# Swaps in a minibinder against a gamma-glutamylcyclotransferase family protein

A loop tyrosine stands out at this site, offering a binder both a ring to lean on and a hydroxyl for hydrogen bonding. It belongs to the target, a gamma-glutamylcyclotransferase family protein from Aspidochirotida. No binding is measured here; all structures and outcomes are computed predictions.

Target sequence: MSAGKLHRVFLYGTLKKGQPNHGVMTDPSNGQATFVCCANTVSKYPLVIATSANIPSVLFQDEGLGNNIFGEIWEVDDKMRQTLDDFEGFPEYYGRHQIPVVTVPNIDSDGKASNDTVVAKEETCWIYTIREYDKRLVESKFFSNYDSYGDHGLPYCAE

Starting binder, 64 residues: MTEQERDEQLLEEARGNGEALIAAIKYYRAKARRTGSAEDYAILRKVEDADLDWKEENGKFQKR

The binder's third helix runs past that tyrosine, Y93, and target T51, S52 and R136. Its second helix meets target F87 and E159, and its tail follows target R136 to F142. Each trial modifies the parent sequence, the best design so far.

## Trial 1: I22T and R64A

Within the binder, I22T and R64A sharply decrease predicted affinity. In the parent sequence, I22 rests on target S52, while R64 hydrogen-bonds to the backbone of target V138 and E139 and lies along S140 to F142. The variant cannot be placed reliably. Smaller side chains may give up needed surface, but neither swap can be singled out.

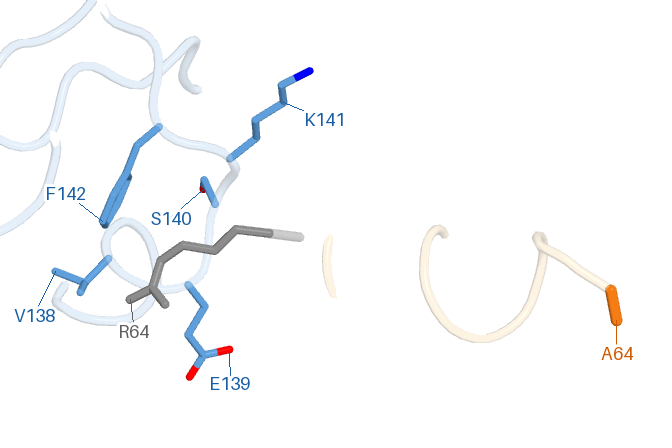
R64A laid onto the parent pose, with the old side chain gray, the new one orange and target V138 to F142 blue. Here and below, any dashes link polar atoms that lie close in one sampled model; the discussion ignores those that don't recur across predictions.

## Trial 2: I43M and K55L

Versus the parent sequence, I43M with K55L is predicted to bind better. Binder position 43 has no lasting target contact either way. K55 only grazes target T51 and S52, whereas L55 settles against T51, plausibly because leucine suits the threonine's methyl group. Their separate effects are unknown, and both swaps carry forward.

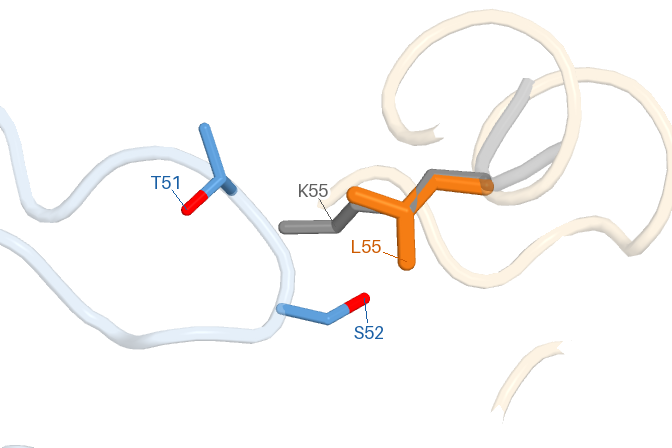
K55L beside target T51 and S52.

## Trial 3: R33Y and D53E

With R33Y and D53E in place, the binder is expected to hold the target much more loosely. Binder Y33 still touches target F87 but loses the arginine's hydrogen bond to that backbone and its salt bridge to target E159. Binder E53 keeps its charge yet loses the bridge to target R136. These losses probably outweigh new contacts with target C157 and D86. Neither swap is kept.

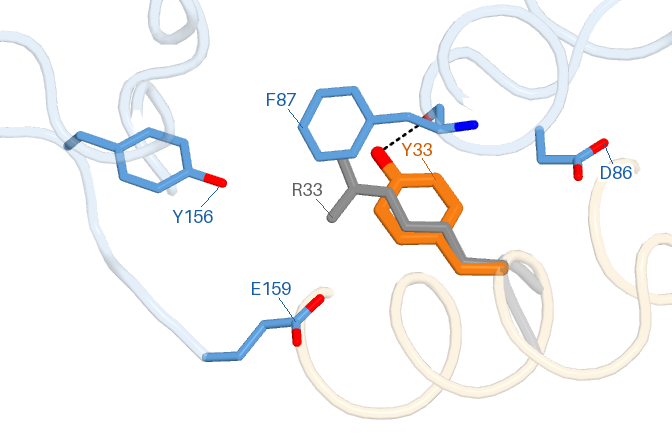
R33Y with target D86, F87, Y156 and E159.

## Trial 4: L44W

The L44W swap decreases the binder's predicted affinity and is dropped. Both side chains lie against target Y93 from the third helix. Nearby, binder R45 moves its hydrogen bond from the backbone of target E92 to that of E132, and the second helix gains contact with target C157. The bulky indole may fit less comfortably against the tyrosine.

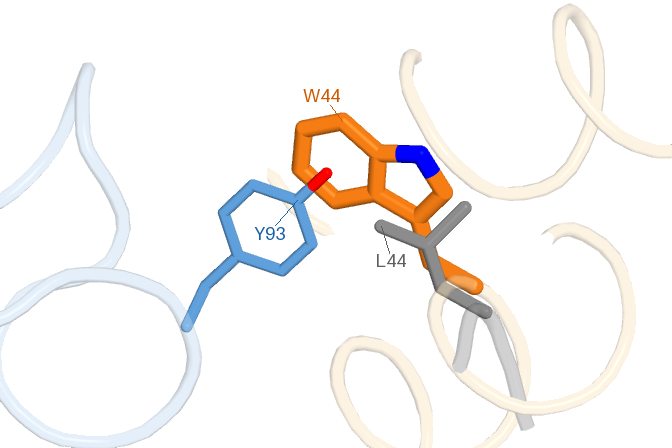
L44W against target Y93.

## Trial 5: R29E and Q62L

Compared with the parent sequence, R29E with Q62L binds far worse in the prediction. Binder Q62 pairs backbone to backbone with target K141 and touches L154; leucine does neither. Binder position 29 only skims the target, but an acid there may be unwelcome near target E159, whose salt bridge with binder R33 disappears. Either swap could be responsible, and both are discarded.

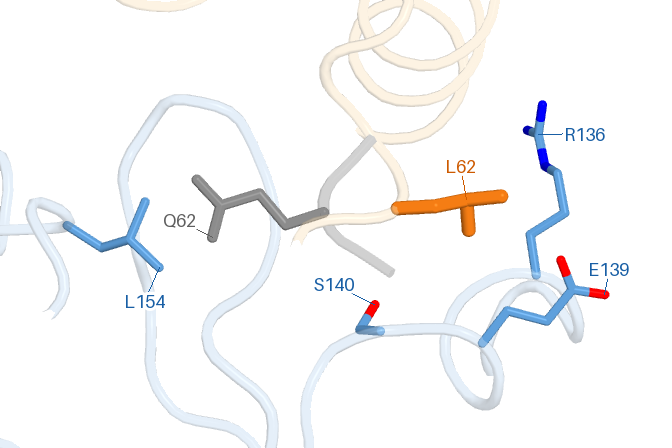
Q62L with target R136, E139, S140 and L154.

## Trial 6: K26T

Once K26T is introduced, the binder is predicted to bind as before. Lysine and threonine both touch target E159 from the second helix, suggesting that this contact does not need a positive charge. The parent sequence keeps K26.

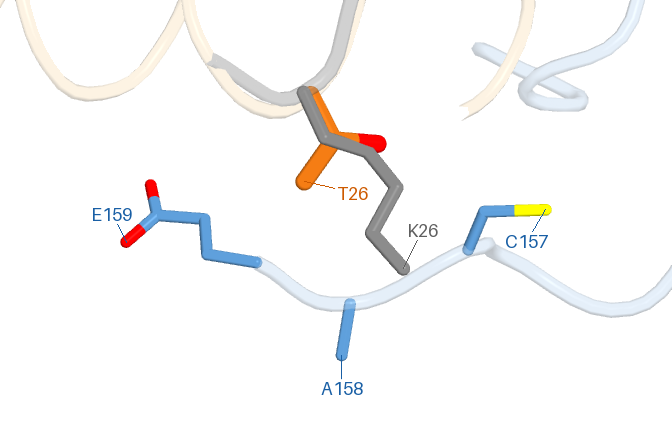
K26T beside target C157, A158 and E159.

## Trial 7: I22L and L52Q

Together, I22L and L52Q greatly decrease computed affinity and are set aside. Beforehand, binder I22 touches target S52, and binder L52 sits among target T51, D134 and L137. No dependable placement emerges afterward. A polar amide may suit that partly nonpolar patch poorly, though the altered branching at binder position 22 could also matter.

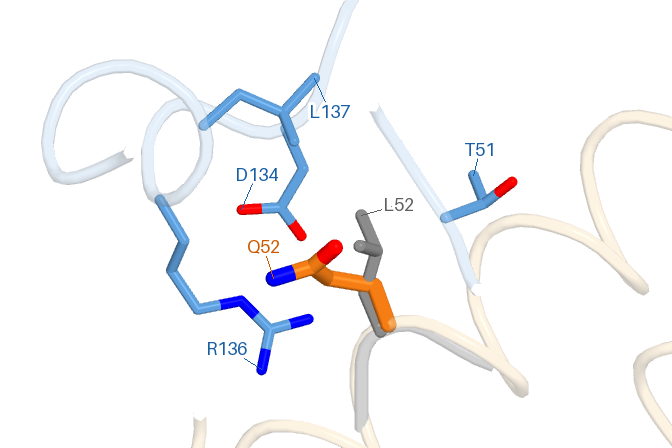
L52Q laid onto the parent pose, with target T51, D134, R136 and L137.

## Trial 8: E48K and L52V

Versus the parent sequence, E48K with L52V is modelled to bind about equally well. Despite its reversed charge, binder K48 still touches target T51 and hydrogen-bonds to Y93. Binder V52 trades the leucine's contacts for target R136, while binder R45 shifts from target E92 and Y93 to E132 and Y133. Gains and losses may cancel; neither swap carries forward.

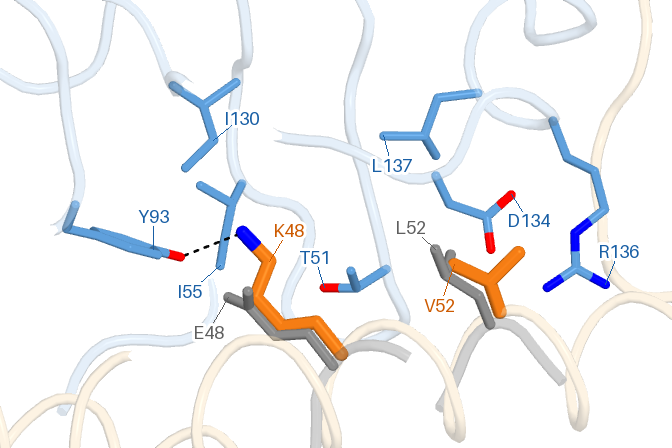
E48K and L52V among target T51, Y93, D134, R136 and L137.

## Trial 9: A38S

With A38S, the binder is expected to hold the target as before. Alanine and serine both merely brush target E92 from the third helix, so the added hydroxyl appears to find no useful partner. A38 stays.

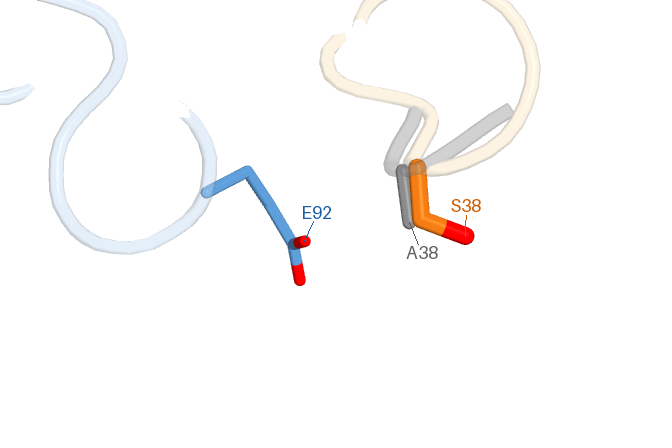
A38S near target E92.

## Trial 10: L52V and K63F

Within the binder, L52V and K63F steeply decrease predicted affinity. In the parent sequence, L52 nestles against target T51, D134 and L137, and K63 forms a salt bridge with target E139. The variant's position is too uncertain to assign contacts. Since L52V is tolerated alongside E48K, suspicion leans toward the phenylalanine in the tail, or the combination. Both are dropped.

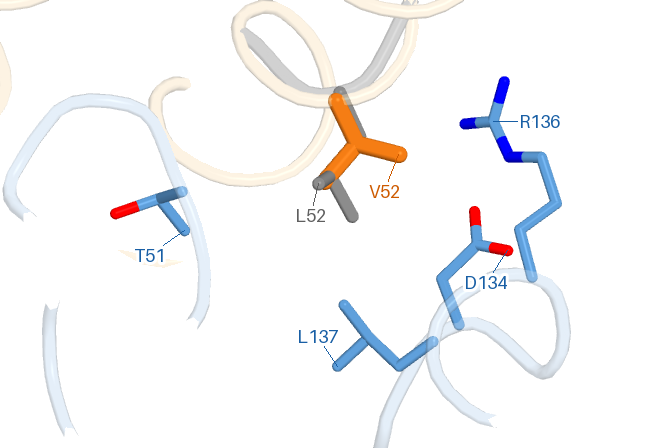
L52V laid onto the parent pose, with target T51, D134, R136 and L137.

## Trial 11: E48Y and K63E

Against the parent sequence, E48Y with K63E is predicted to bind about as well. Binder Y48 lacks the hydrogen bond to target Y93 but spreads across T51, I55 and Y93. Binder E63 loses the salt bridge to target E139, and the tail's contacts with target V138 and L154 lapse. The ring's extra surface may compensate, or these contacts may matter little. The parent sequence stands.

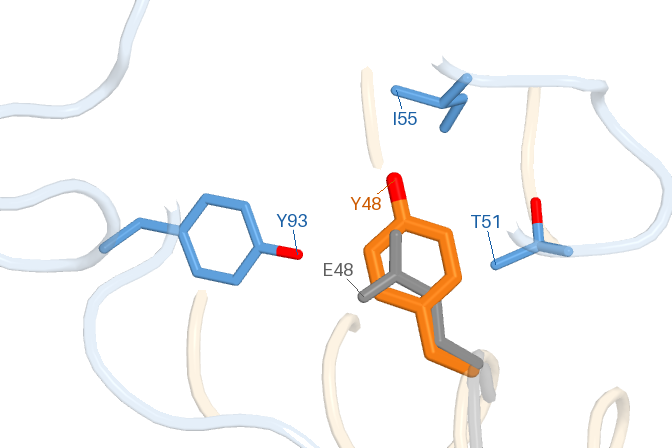
E48Y with target T51, I55 and Y93.

## Trial 12: D51Y and K63E

Once D51Y and K63E are made, the modelled binder holds the target far more loosely. Binder D51 hydrogen-bonds to the backbone and side chain of target S52, whereas Y51 finds no stable contact. Binder L55 leaves target T51, and the bridge to target E139 is again lost. Because K63E is tolerated in trial 11, losing the aspartate is the likelier cause, though it is not tested alone. Neither swap stays.

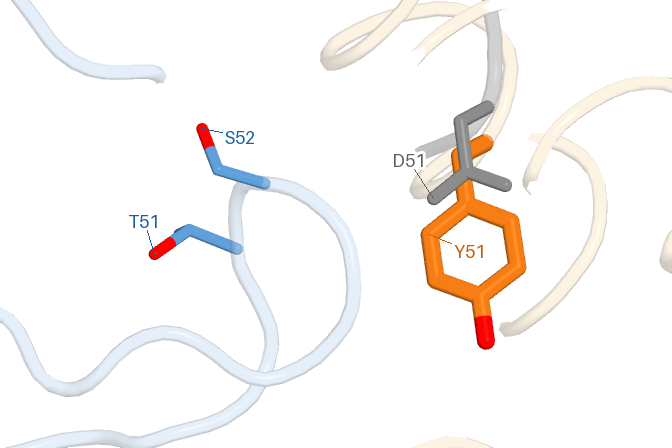
D51Y beside target T51 and S52.

## Trial 13: E48D

The E48D swap increases the binder's predicted affinity and carries forward. Aspartate keeps the contact with target T51 and the hydrogen bond to Y93, so the local contacts do not explain the gain. Elsewhere, binder K26 and R29 now reach target A158. Perhaps the shorter side chain lets the helices seat more snugly.

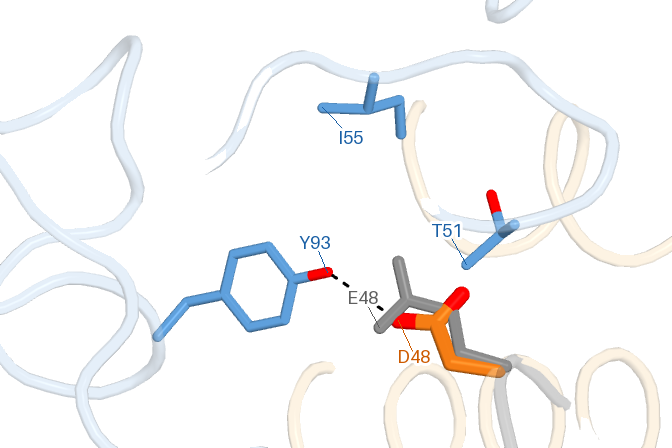
E48D with target T51, I55 and Y93.

## Trial 14: K26I and W54R

Versus the parent sequence, K26I with W54R is computed to bind far worse. Binder I26 retains target E159 but loses A158, while binder R54 hydrogen-bonds to target S52, which tryptophan only grazes. Binder R29, R45 and L52 lose contact with target A158, Y93 and T51, respectively. The pair seems to unsettle the wider interface despite the new bond, and is discarded.

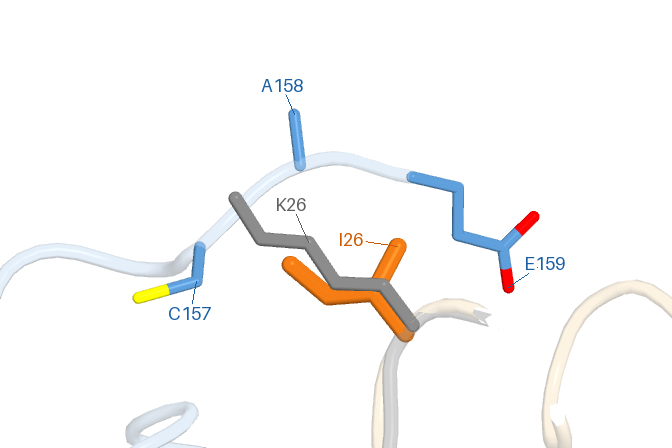
K26I beside target C157, A158 and E159.

## Trial 15: R29N and R64D

With R29N and R64D, the binder is expected to bind more loosely. Here binder R29 touches target I55 and A158 and hydrogen-bonds to Y156; asparagine scarcely reaches the target. Binder D64 gives up the arginine's hold along target V138 to F142, only brushing K141. Lost reach at either position could explain the decline, and both arginines stay.

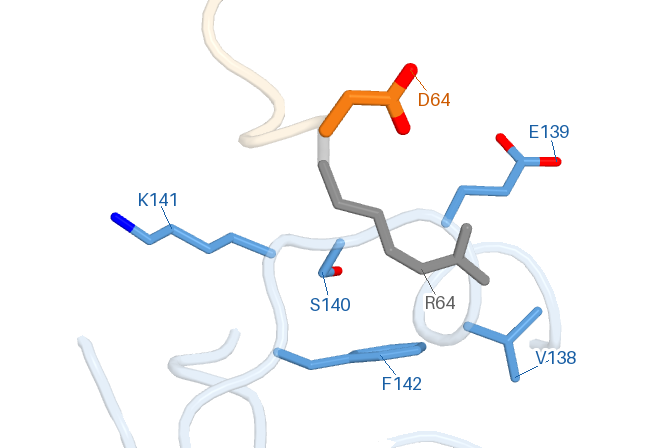
R64D along target V138 to F142.

## Trial 16: I22K

Within the binder, I22K leaves predicted affinity essentially unaltered. Lysine keeps the contact with target S52 and extends to C157. The cost of partly burying a charge may offset the added contact. The swap is not kept.

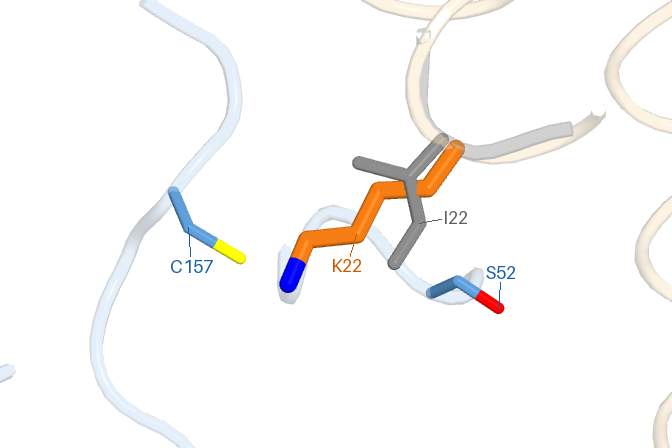
I22K with target S52 and C157.

## Trial 17: I22F and L44V

Compared with the parent sequence, I22F with L44V is predicted to bind better. Binder F22 covers target A53 and C157 as well as S52, and binder V44 stays against target Y93. Binder Q62 loses its backbone hydrogen bond to target K141. An uncharged ring spanning these target loops is a plausible benefit, but the valine may contribute too. Both swaps carry forward.

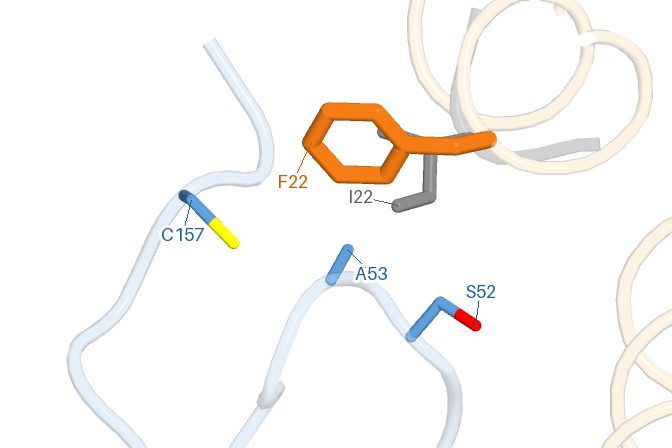
I22F with target S52, A53 and C157.

## Trial 18: R29T

Once R29T is introduced, the binder is predicted to hold the target more loosely. Binder R29 lies against target I55 and A158, while threonine makes no lasting contact, apparently too short to cross the gap. Binder R45 also moves from target Y93 to Y133. R29 is retained.

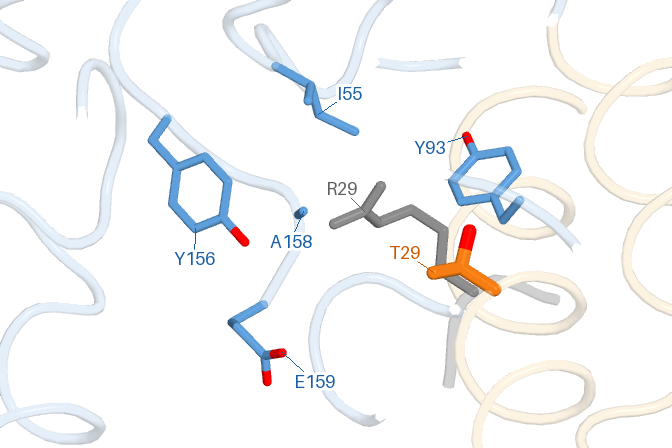
R29T with target I55, Y93, Y156, A158 and E159.

## The resulting design

The best design is that of trial 17, carrying I22F, I43M, L44V, E48D and K55L. It is predicted to bind far better than the start, with a confidently modelled interface.

Final sequence: MTEQERDEQLLEEARGNGEALFAAIKYYRAKARRTGSAEDYAMVRKVDDADLDWLEENGKFQKR

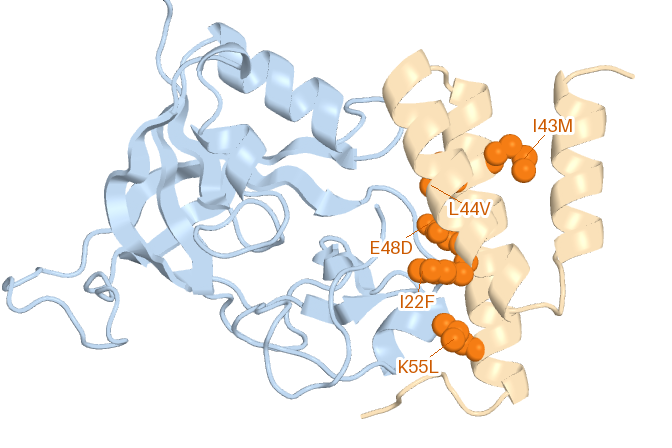
The whole final complex, with the target pale blue, the binder pale orange and side chains that differ from the start as orange spheres.

## What this target wants from a binder

Around target T51 to A53, the predictions favor a hydrogen-bonding aspartate at binder position 51, surrounded by nonpolar F22, L52 and L55. At target Y93, they favor binder Y41, a modest aliphatic residue at 44 and a short acid at 48. Only E48D shows a predicted gain on its own; the other retained swaps arrive in pairs.

Farther out, the predictions favor long arginines at binder 29, reaching target I55 and A158, at 33, linking target F87 and E159, and at 64, following target E139 to F142. Binder acids D53 and E56 pair with target R136. There appears to be some latitude at binder 26 and 38, and the salt bridge from binder K63 is dispensable in at least one combination.

The predictions disfavor tryptophan at binder 44 and a short side chain at 29. On the less certain evidence of paired swaps, they also argue against aromatic rings at binder 33, 51 or 63, glutamine at 52, a longer acid at 53, a small residue at 64, and K26I combined with W54R.